# Fitting a nanobody to a yeast profilin

The binder covered a patch of β-strands and adjoining loops on profilin from *Cyberlindnera jadinii*, a surface where hydrophobic side chains lie among charged ones. All structures and binding outcomes here were computed, and none was measured in a laboratory.

Target sequence: MVENELRRLVEESGILSPEGALLFSKDGVLGSYGVAKLEDFDDLRDLKLTKEGFGLYELHSYKILILAKGNETLAVYTKSRP

Starting nanobody: QVQLQESGGGLVQAGGSLRLSCAASEHTDSISALGWFRQAPGKEREFVAAIFLDFDYTYYADSVKGRFTISRDNAKRTQYLQMSSLKPEDTAVYYCAAEESGRPGVEEEDYDYWGQGTQVTVSS

The predicted pose of the binder on its target:
């Protein structure tokens, strides 16, 4: 996915002050931008989510909002609030 | 201990609007989510809407999306549920809830504090 398209997807989510995002499927990363690292896929791919495809995770110093729809999962990174 | 109190319930005609309020007894930095649930007679309590505070992100059940809006006023320690285009099937006791655990979710087990509930009745 082109970085600008992923950035727009994240803006449509309404998430406050995103620092980066990782978009992935079961088979690998589809796109990333910002502070998201490709190797984060290994930590995020197997997380348990609600039946609605929602989860929260913390990786390094970032809080991550996880939204799954269909066969794609979006992870949006924001800094921990002070 | 945070105590929650709902207000604003009542009787309204189908197509109408109503705003529910939920006041918290004290502020705590550990609250990570604010939510609304509802329970119709003979049914299980179901998720309606939530704000996940670390993300300022709102999430809605499909049945209310586009009609209900959750919001909050930090200075008043109050959350709101603005309900519009109400239908008879929205009739229920509405509960506000708050999560302190840091584990986000849309299930009642994910929420630590609960109000006593306020009745909303939508007549046809």
């Amino acid at each position: 996915m082109v970085e600008n398209e992923l950035r727009r997807l994240v803006e449509e989510s309404g998430i406050l002050s995103p620092e980066g995002a990782l978009l992935f499927s079961k088979d690998g990363v589809l796109g990333s931008y910002g502070v998201a690292k490709l190797e984060d896929f290994d930590d995020l791919r197997d997380l348990k989510l609600t039946k609605e495809g929602f989860g929260l995770y913390e990786l390094h110093s970032y809080k991550i909002l996880i939204l799954a729809k269909g066969n794609e999962t979006l992870a949006v990174y924001t800094k921990s609030r002070p | 201990q945070v105590q929650l109190q709902e207000s604003g319930g009542g009787l309204v005609q189908a197509g109408g609007s109503l705003r529910l309020s939920c006041a918290a007894s004290e502020h705590t930095d550990s609250i990570s989510a604010l939510g609304w649930f509802r329970q119709a007679p003979g049914k299980e309590r179901e998720f309606v809407a939530a704000i996940f505070l670390d993300f300022d992100y709102t999430y809605y059940a499909d049945s209310v999306k586009g009609r209900f809006t959750i919001s909050r006023d930090n200075a008043k320690r109050t959350q709101y549920l603005q309900m519009s285009s109400l239908k008879p099937e929205d009739t229920a006791v509405y509960y506000c809830a708050a999560e302190e655990s840091g584990r986000p979710g849309v299930e009642e087990e994910d929420y630590d504090y609960w109000g006593q509930g306020t009745q909303v009745t939508v007549s046809s």

Residues are numbered sequentially along each chain, not by an antibody scheme. At the start, CDR2 made most of the contacts, with binder F55 nestled among target I15, L56, K63, I64, L65 and T78. Each trial was compared with the parent sequence, meaning the best design up to that point.

## Trial 1

Swapping D to N at position 54 and P to T at position 104 made predicted binding much weaker. Binder D54 had formed salt bridges with target K63 and R81, while binder P104 had rested on target L56. The variant could not be placed reliably. Losing the charge was a plausible cause, though neither swap was tested alone.

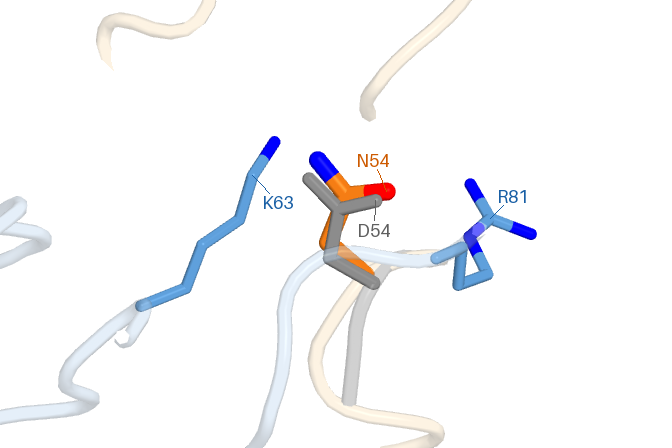
The swap of D to N at position 54, overlaid on the parent's pose near target K63 and R81, with the old side chain gray, the new one orange and target residues blue. Throughout, dashed lines are the polar contacts of just the one model drawn; the discussion ignores those that don't recur across predictions.

## Trial 2

Predicted binding was much weaker with D to Y at position 54 and V to Y at position 106. Binder V106 had only grazed target T50, and the new pose was uncertain. Like asparagine, tyrosine at position 54 could not form salt bridges with target K63 and R81.

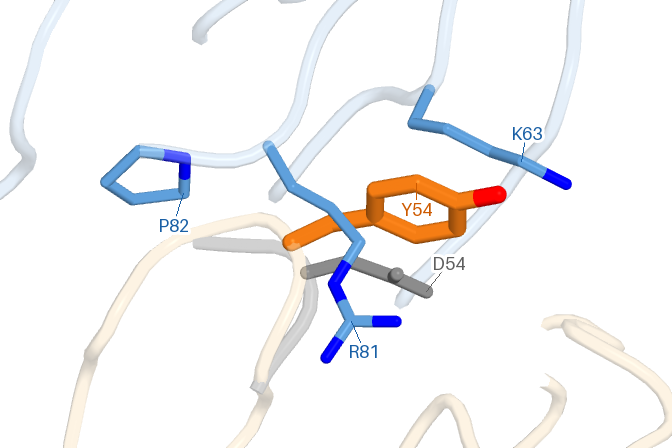
The swap of D to Y at position 54, near target K63, R81 and P82.

## Trial 3

A lone swap, P to N at position 104, weakened predicted binding. The CDR3 proline had lain against target L56, but no dependable pose emerged for asparagine, so the contacts left the loss unexplained.

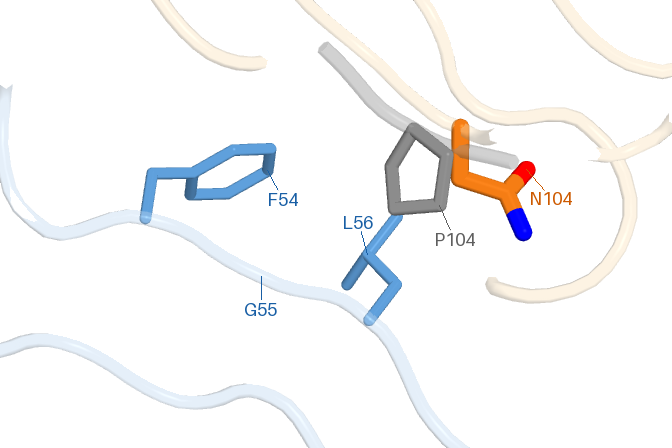
The swap of P to N at position 104, near target F54, G55 and L56.

## Trial 4

Combining L to D at position 53 with G to Y at position 102 gave weaker predicted binding. Binder L53 had merely brushed target R81, and binder G102 had no consistent contact. With the new pose unresolved, the cause was unclear.

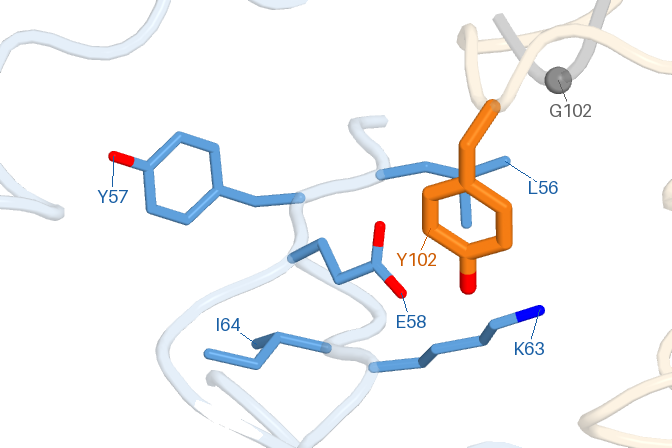
The swap of G to Y at position 102, near target L56, Y57, E58, K63 and I64.

## Trial 5

With F to R at position 52 and F to Y at position 55, predicted binding became much weaker. Binder F52 had leaned on target F54, and binder F55 had filled a largely hydrophobic site. No reliable pose was found. Either the new charge or the new hydroxyl may have been costly to bury.

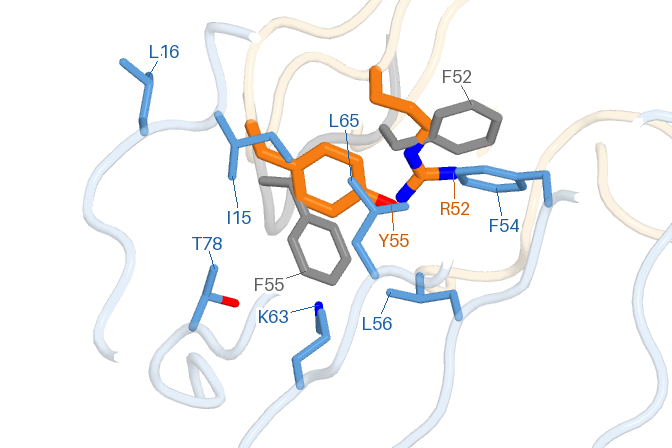
The swaps of F to R at position 52 and F to Y at position 55, near target I15, F54, L56 and L65.

## Trial 6

Swapping Y to S at position 57 and E to Y at position 107 greatly weakened predicted binding. Binder Y57 had covered target I15, L65 and L67, whereas binder E107 had no regular partner. Serine was probably too small to replace the ring, but the pose was too uncertain to tell.

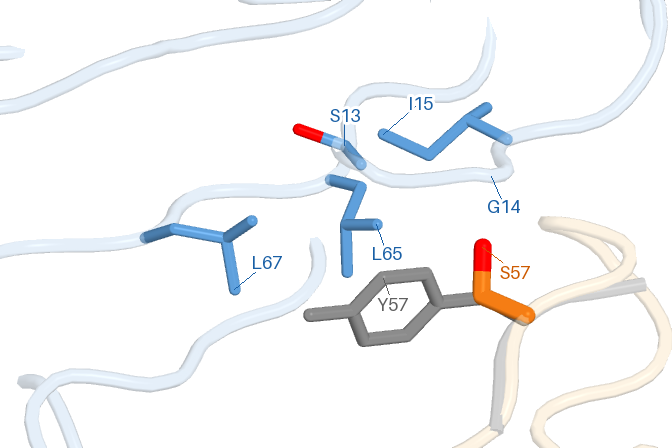
The swap of Y to S at position 57, overlaid on the parent's pose near target I15, L65 and L67.

## Trial 7

P to T at position 104, together with G to V at position 105, left predicted binding about the same. Where proline had packed against target L56, threonine made a backbone-to-backbone hydrogen bond with it. Valine reached target K48 and L49, which glycine had not, and binder Y59 hydrogen-bonded to the backbone of target E52. These contacts brought no net gain, and the starting design remained the parent sequence.

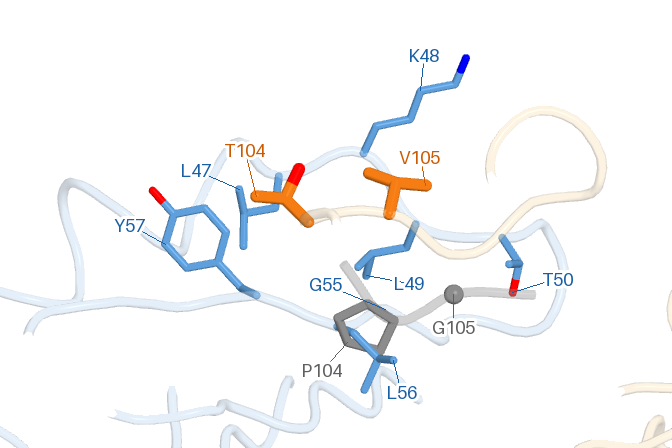
The swaps of P to T at position 104 and G to V at position 105, near target K48, L49 and L56, with the old binder overlaid on the new pose.

## Trial 8

Predicted binding was far weaker after Y to F at position 57 and G to S at position 105. Binder Y57 had contacted target I15, L65 and L67, while binder G105 had no lasting contact. The variant's placement was unreliable. The lost hydroxyl or reduced loop flexibility might have mattered, but the contacts supplied no explanation.

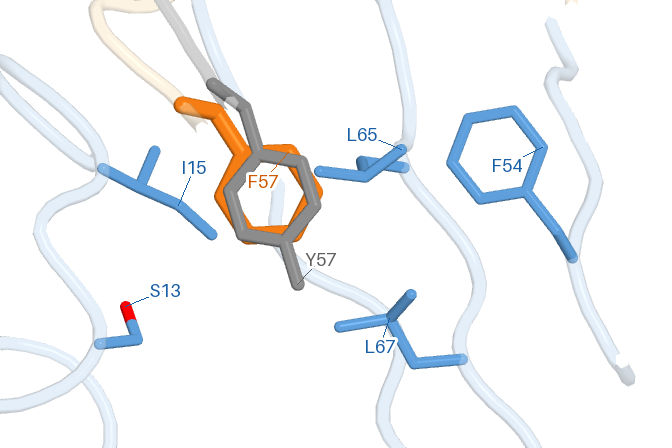
The swap of Y to F at position 57, near target I15, L65 and L67.

## Trial 9

L to G at position 53 and D to A at position 54 produced much weaker predicted binding. No trustworthy pose remained. Binder L53 had been marginal, but alanine at position 54 again removed the charge paired with target K63 and R81. Three different replacements now pointed to a need for that acid, although each had a companion swap.

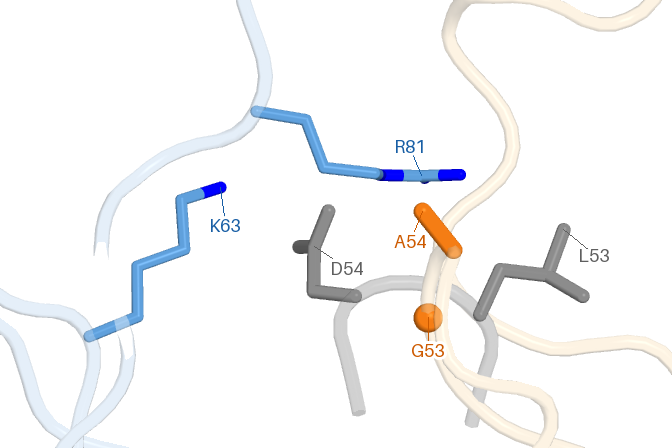
The swaps of L to G at position 53 and D to A at position 54, overlaid on the parent's pose near target K63 and R81.

## Trial 10

Swapping D to N at position 56 and Y to E at position 59 made predicted binding stronger. Asparagine lay against target L16, as aspartate had. Binder Y59 had only skimmed target E52, whereas glutamate settled against target F54, presumably through its aliphatic stem.

Elsewhere, the binder's framework F47 met target F54, binder P104 reached target Y57, and the backbone of binder I31 hydrogen-bonded to target R81. This variant became the parent sequence.

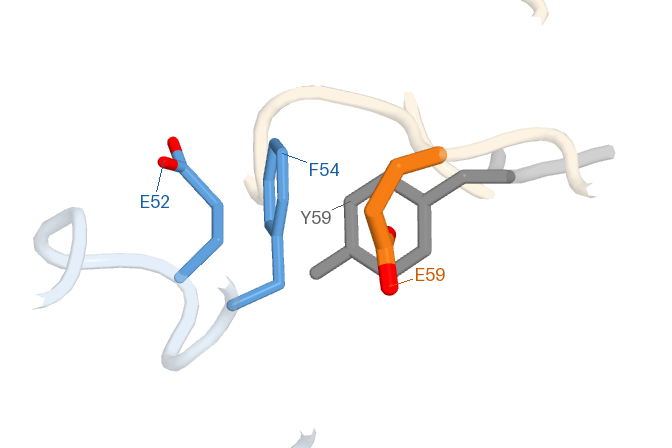
The swap of Y to E at position 59, near target E52 and F54.

## Trial 11

S to D at position 32 and P to S at position 104 strengthened predicted binding. In CDR1, serine had made glancing contact with target K63 and R81, while aspartate formed a salt bridge with that lysine. At position 104, proline had touched target L56, Y57 and E58. Serine kept the tyrosine contact and hydrogen-bonded to the glutamate's backbone.

Binder F52 shifted from target L56 to L65, binder F47 gained target E52, and binder V106 left target T50. Either new polar interaction could have helped, and both swaps entered the parent sequence.

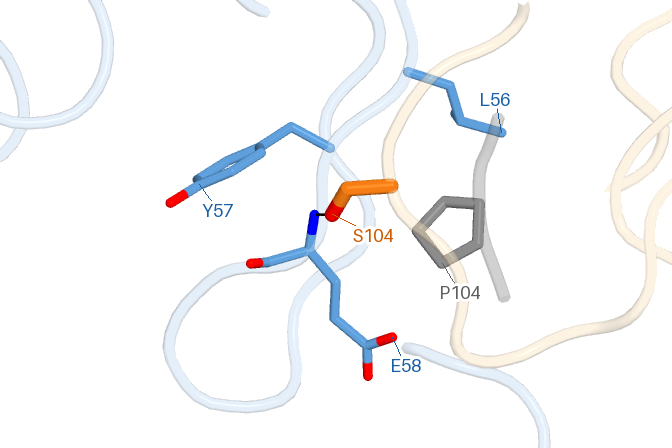
The swap of P to S at position 104, near target L56, Y57 and E58.

## Trial 12

On its own, F to M at position 52 gave stronger predicted binding. Phenylalanine had contacted target F54 and L65, and methionine kept both while adding target L56. A flexible hydrophobic chain probably fitted among them better than a rigid ring. The swap was carried forward.

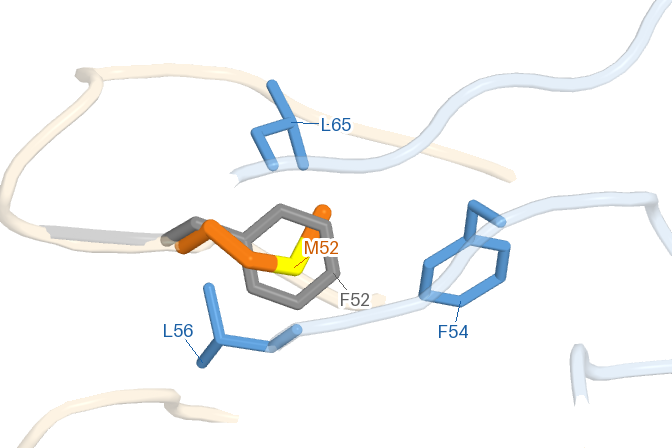
The swap of F to M at position 52, near target F54, L56 and L65.

## Trial 13

Reverting N to D at position 56 left predicted binding essentially unchanged. Both side chains rested against target L16, and the parent sequence kept asparagine. This indifference suggested that the gain in trial 10 had come mainly from position 59.

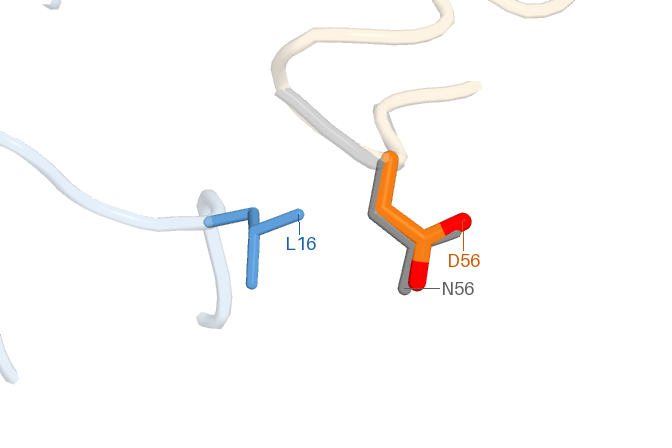
The swap of N to D at position 56, beside target L16.

## Trial 14

Predicted binding became much weaker with D to Y at position 32 and L to N at position 53. Tyrosine touched target L56 and K63 and hydrogen-bonded to target E58, but gave up aspartate's salt bridge with the lysine. Position 53 stayed peripheral, brushing target R81 instead of L16, and binder E107 lost target K48. The missing charge pair was one likely contributor.

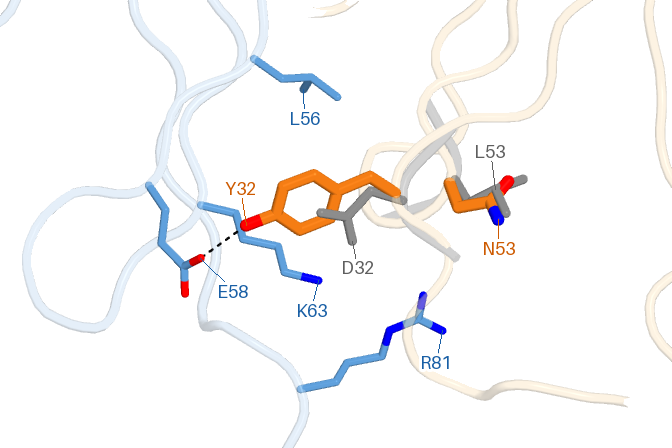
The swaps of D to Y at position 32 and L to N at position 53, near target L56, E58, K63 and R81.

## Trial 15

E to Y at position 59, paired with V to F at position 106, sharply weakened predicted binding. Tyrosine kept glutamate's contact with target F54, touched target E52 and hydrogen-bonded to its backbone. Valine had lain along target F54, G55 and L56, and phenylalanine traded the glycine for target T50.

Binder S104, G105 and E107 lost their hydrogen bonds to the backbones of target E58, L56 and T50, respectively. The added bulk may have displaced CDR3.

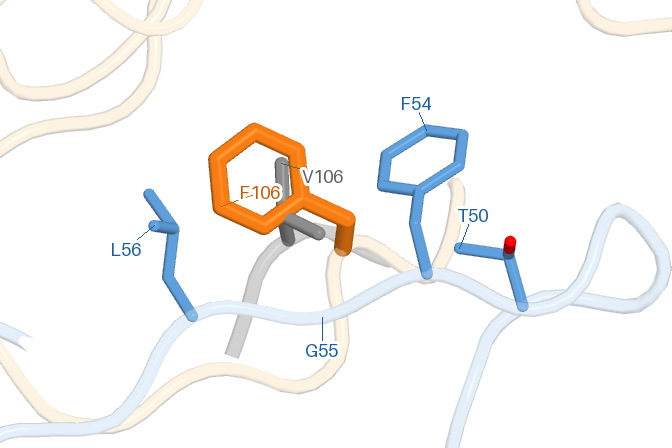
The swap of V to F at position 106, near target T50, F54, G55 and L56.

## Trial 16

Swapping E to Y at position 59 and E to D at position 107 made predicted binding much weaker. Binder E59 had contacted target F54, while binder E107 had lain against target K48 and T50 and hydrogen-bonded to the latter's backbone. The variant had no dependable pose. Aspartate may have been too short, but the tyrosine could equally have been responsible.

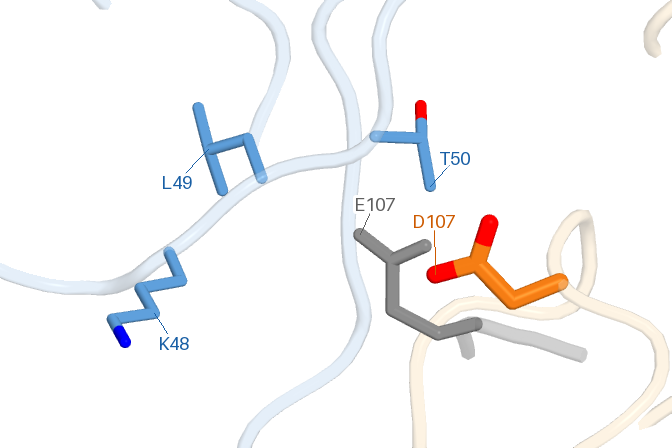
The swap of E to D at position 107, near target K48, L49 and T50.

## Trial 17

A single swap, M to Y at position 52, left predicted binding far weaker. Tyrosine retained methionine's contacts with target F54 and L56 but lost target L65. Binder V106 gained target T50, yet binder F47 lost target E52, binder E107 lost target K48, and binder S104 no longer hydrogen-bonded to target E58. As phenylalanine had suggested, a rigid ring seemed to fit this site less well.

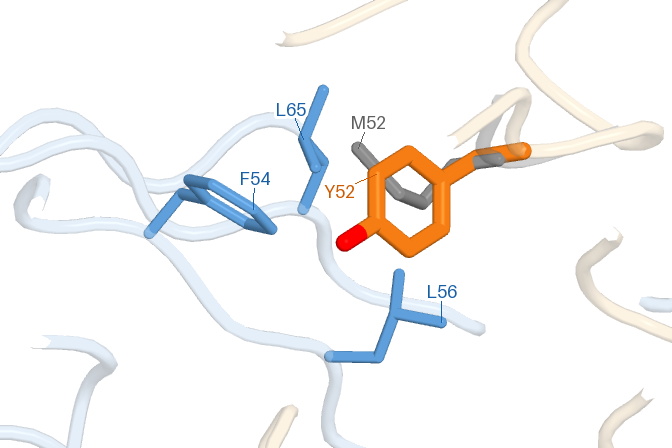
The swap of M to Y at position 52, near target F54, L56 and L65.

## Trial 18

Reverting E to Y at position 59 and S to P at position 104 gave much weaker predicted binding. Tyrosine kept target F54, added target E52 and L67, and hydrogen-bonded to the backbone of target E52. Proline only grazed target L56 and Y57, losing serine's hydrogen bond to target E58, and binder V106 left target G55. The tyrosine's extra contacts evidently did not make up for what the two swaps cost.

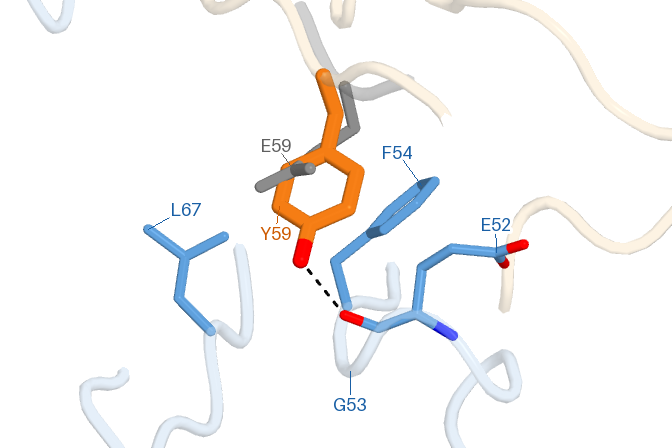
The swap of E to Y at position 59, near target E52, F54 and L67.

## What this target wants from a binder

The best design came from trial 12 and carried the swaps of trials 10, 11 and 12. Its predicted binding was much stronger than that of the starting design, and its interface was modelled with confidence.

Final nanobody: QVQLQESGGGLVQAGGSLRLSCAASEHTDSIDALGWFRQAPGKEREFVAAIMLDFNYTEYADSVKGRFTISRDNAKRTQYLQMSSLKPEDTAVYYCAAEESGRSGVEEEDYDYWGQGTQVTVSS

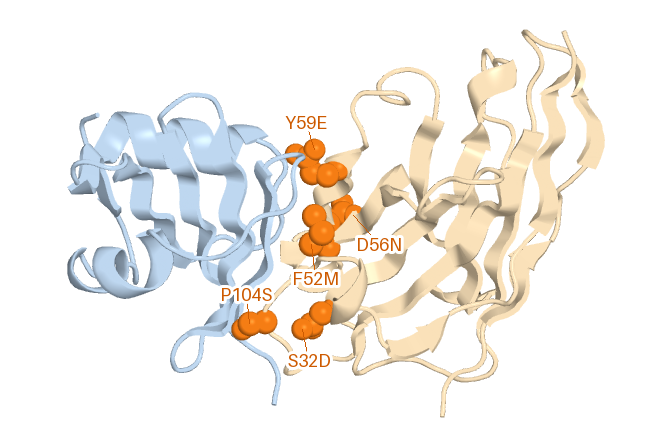
The final complex, with the target pale blue, the binder pale orange and side chains that differ from the start as orange spheres.

The predictions favored a hydrophobic center, with binder F55 and Y57 against target I15 and L65, and a flexible methionine at position 52 among target F54, L56 and L65. Beside it, they favored acids, with binder D32 and D54 pairing with target K63, and binder D54 also with target R81. Glutamate was preferred at position 59, next to target F54, while position 56 accepted asparagine or aspartate.

In CDR3, the favored arrangement had binder S104, G105 and E107 hydrogen-bonding to the target backbone, and a compact V106 lying along the strand.

The clearest swaps to avoid were tyrosine at position 52 and asparagine at position 104, each of which weakened predicted binding alone. Removing the acid at position 32 or 54, altering the rings at 55 or 57, enlarging 106, shortening 107 and restoring tyrosine at 59 also accompanied weaker predicted binding, but only in paired swaps, so those cautions were less certain.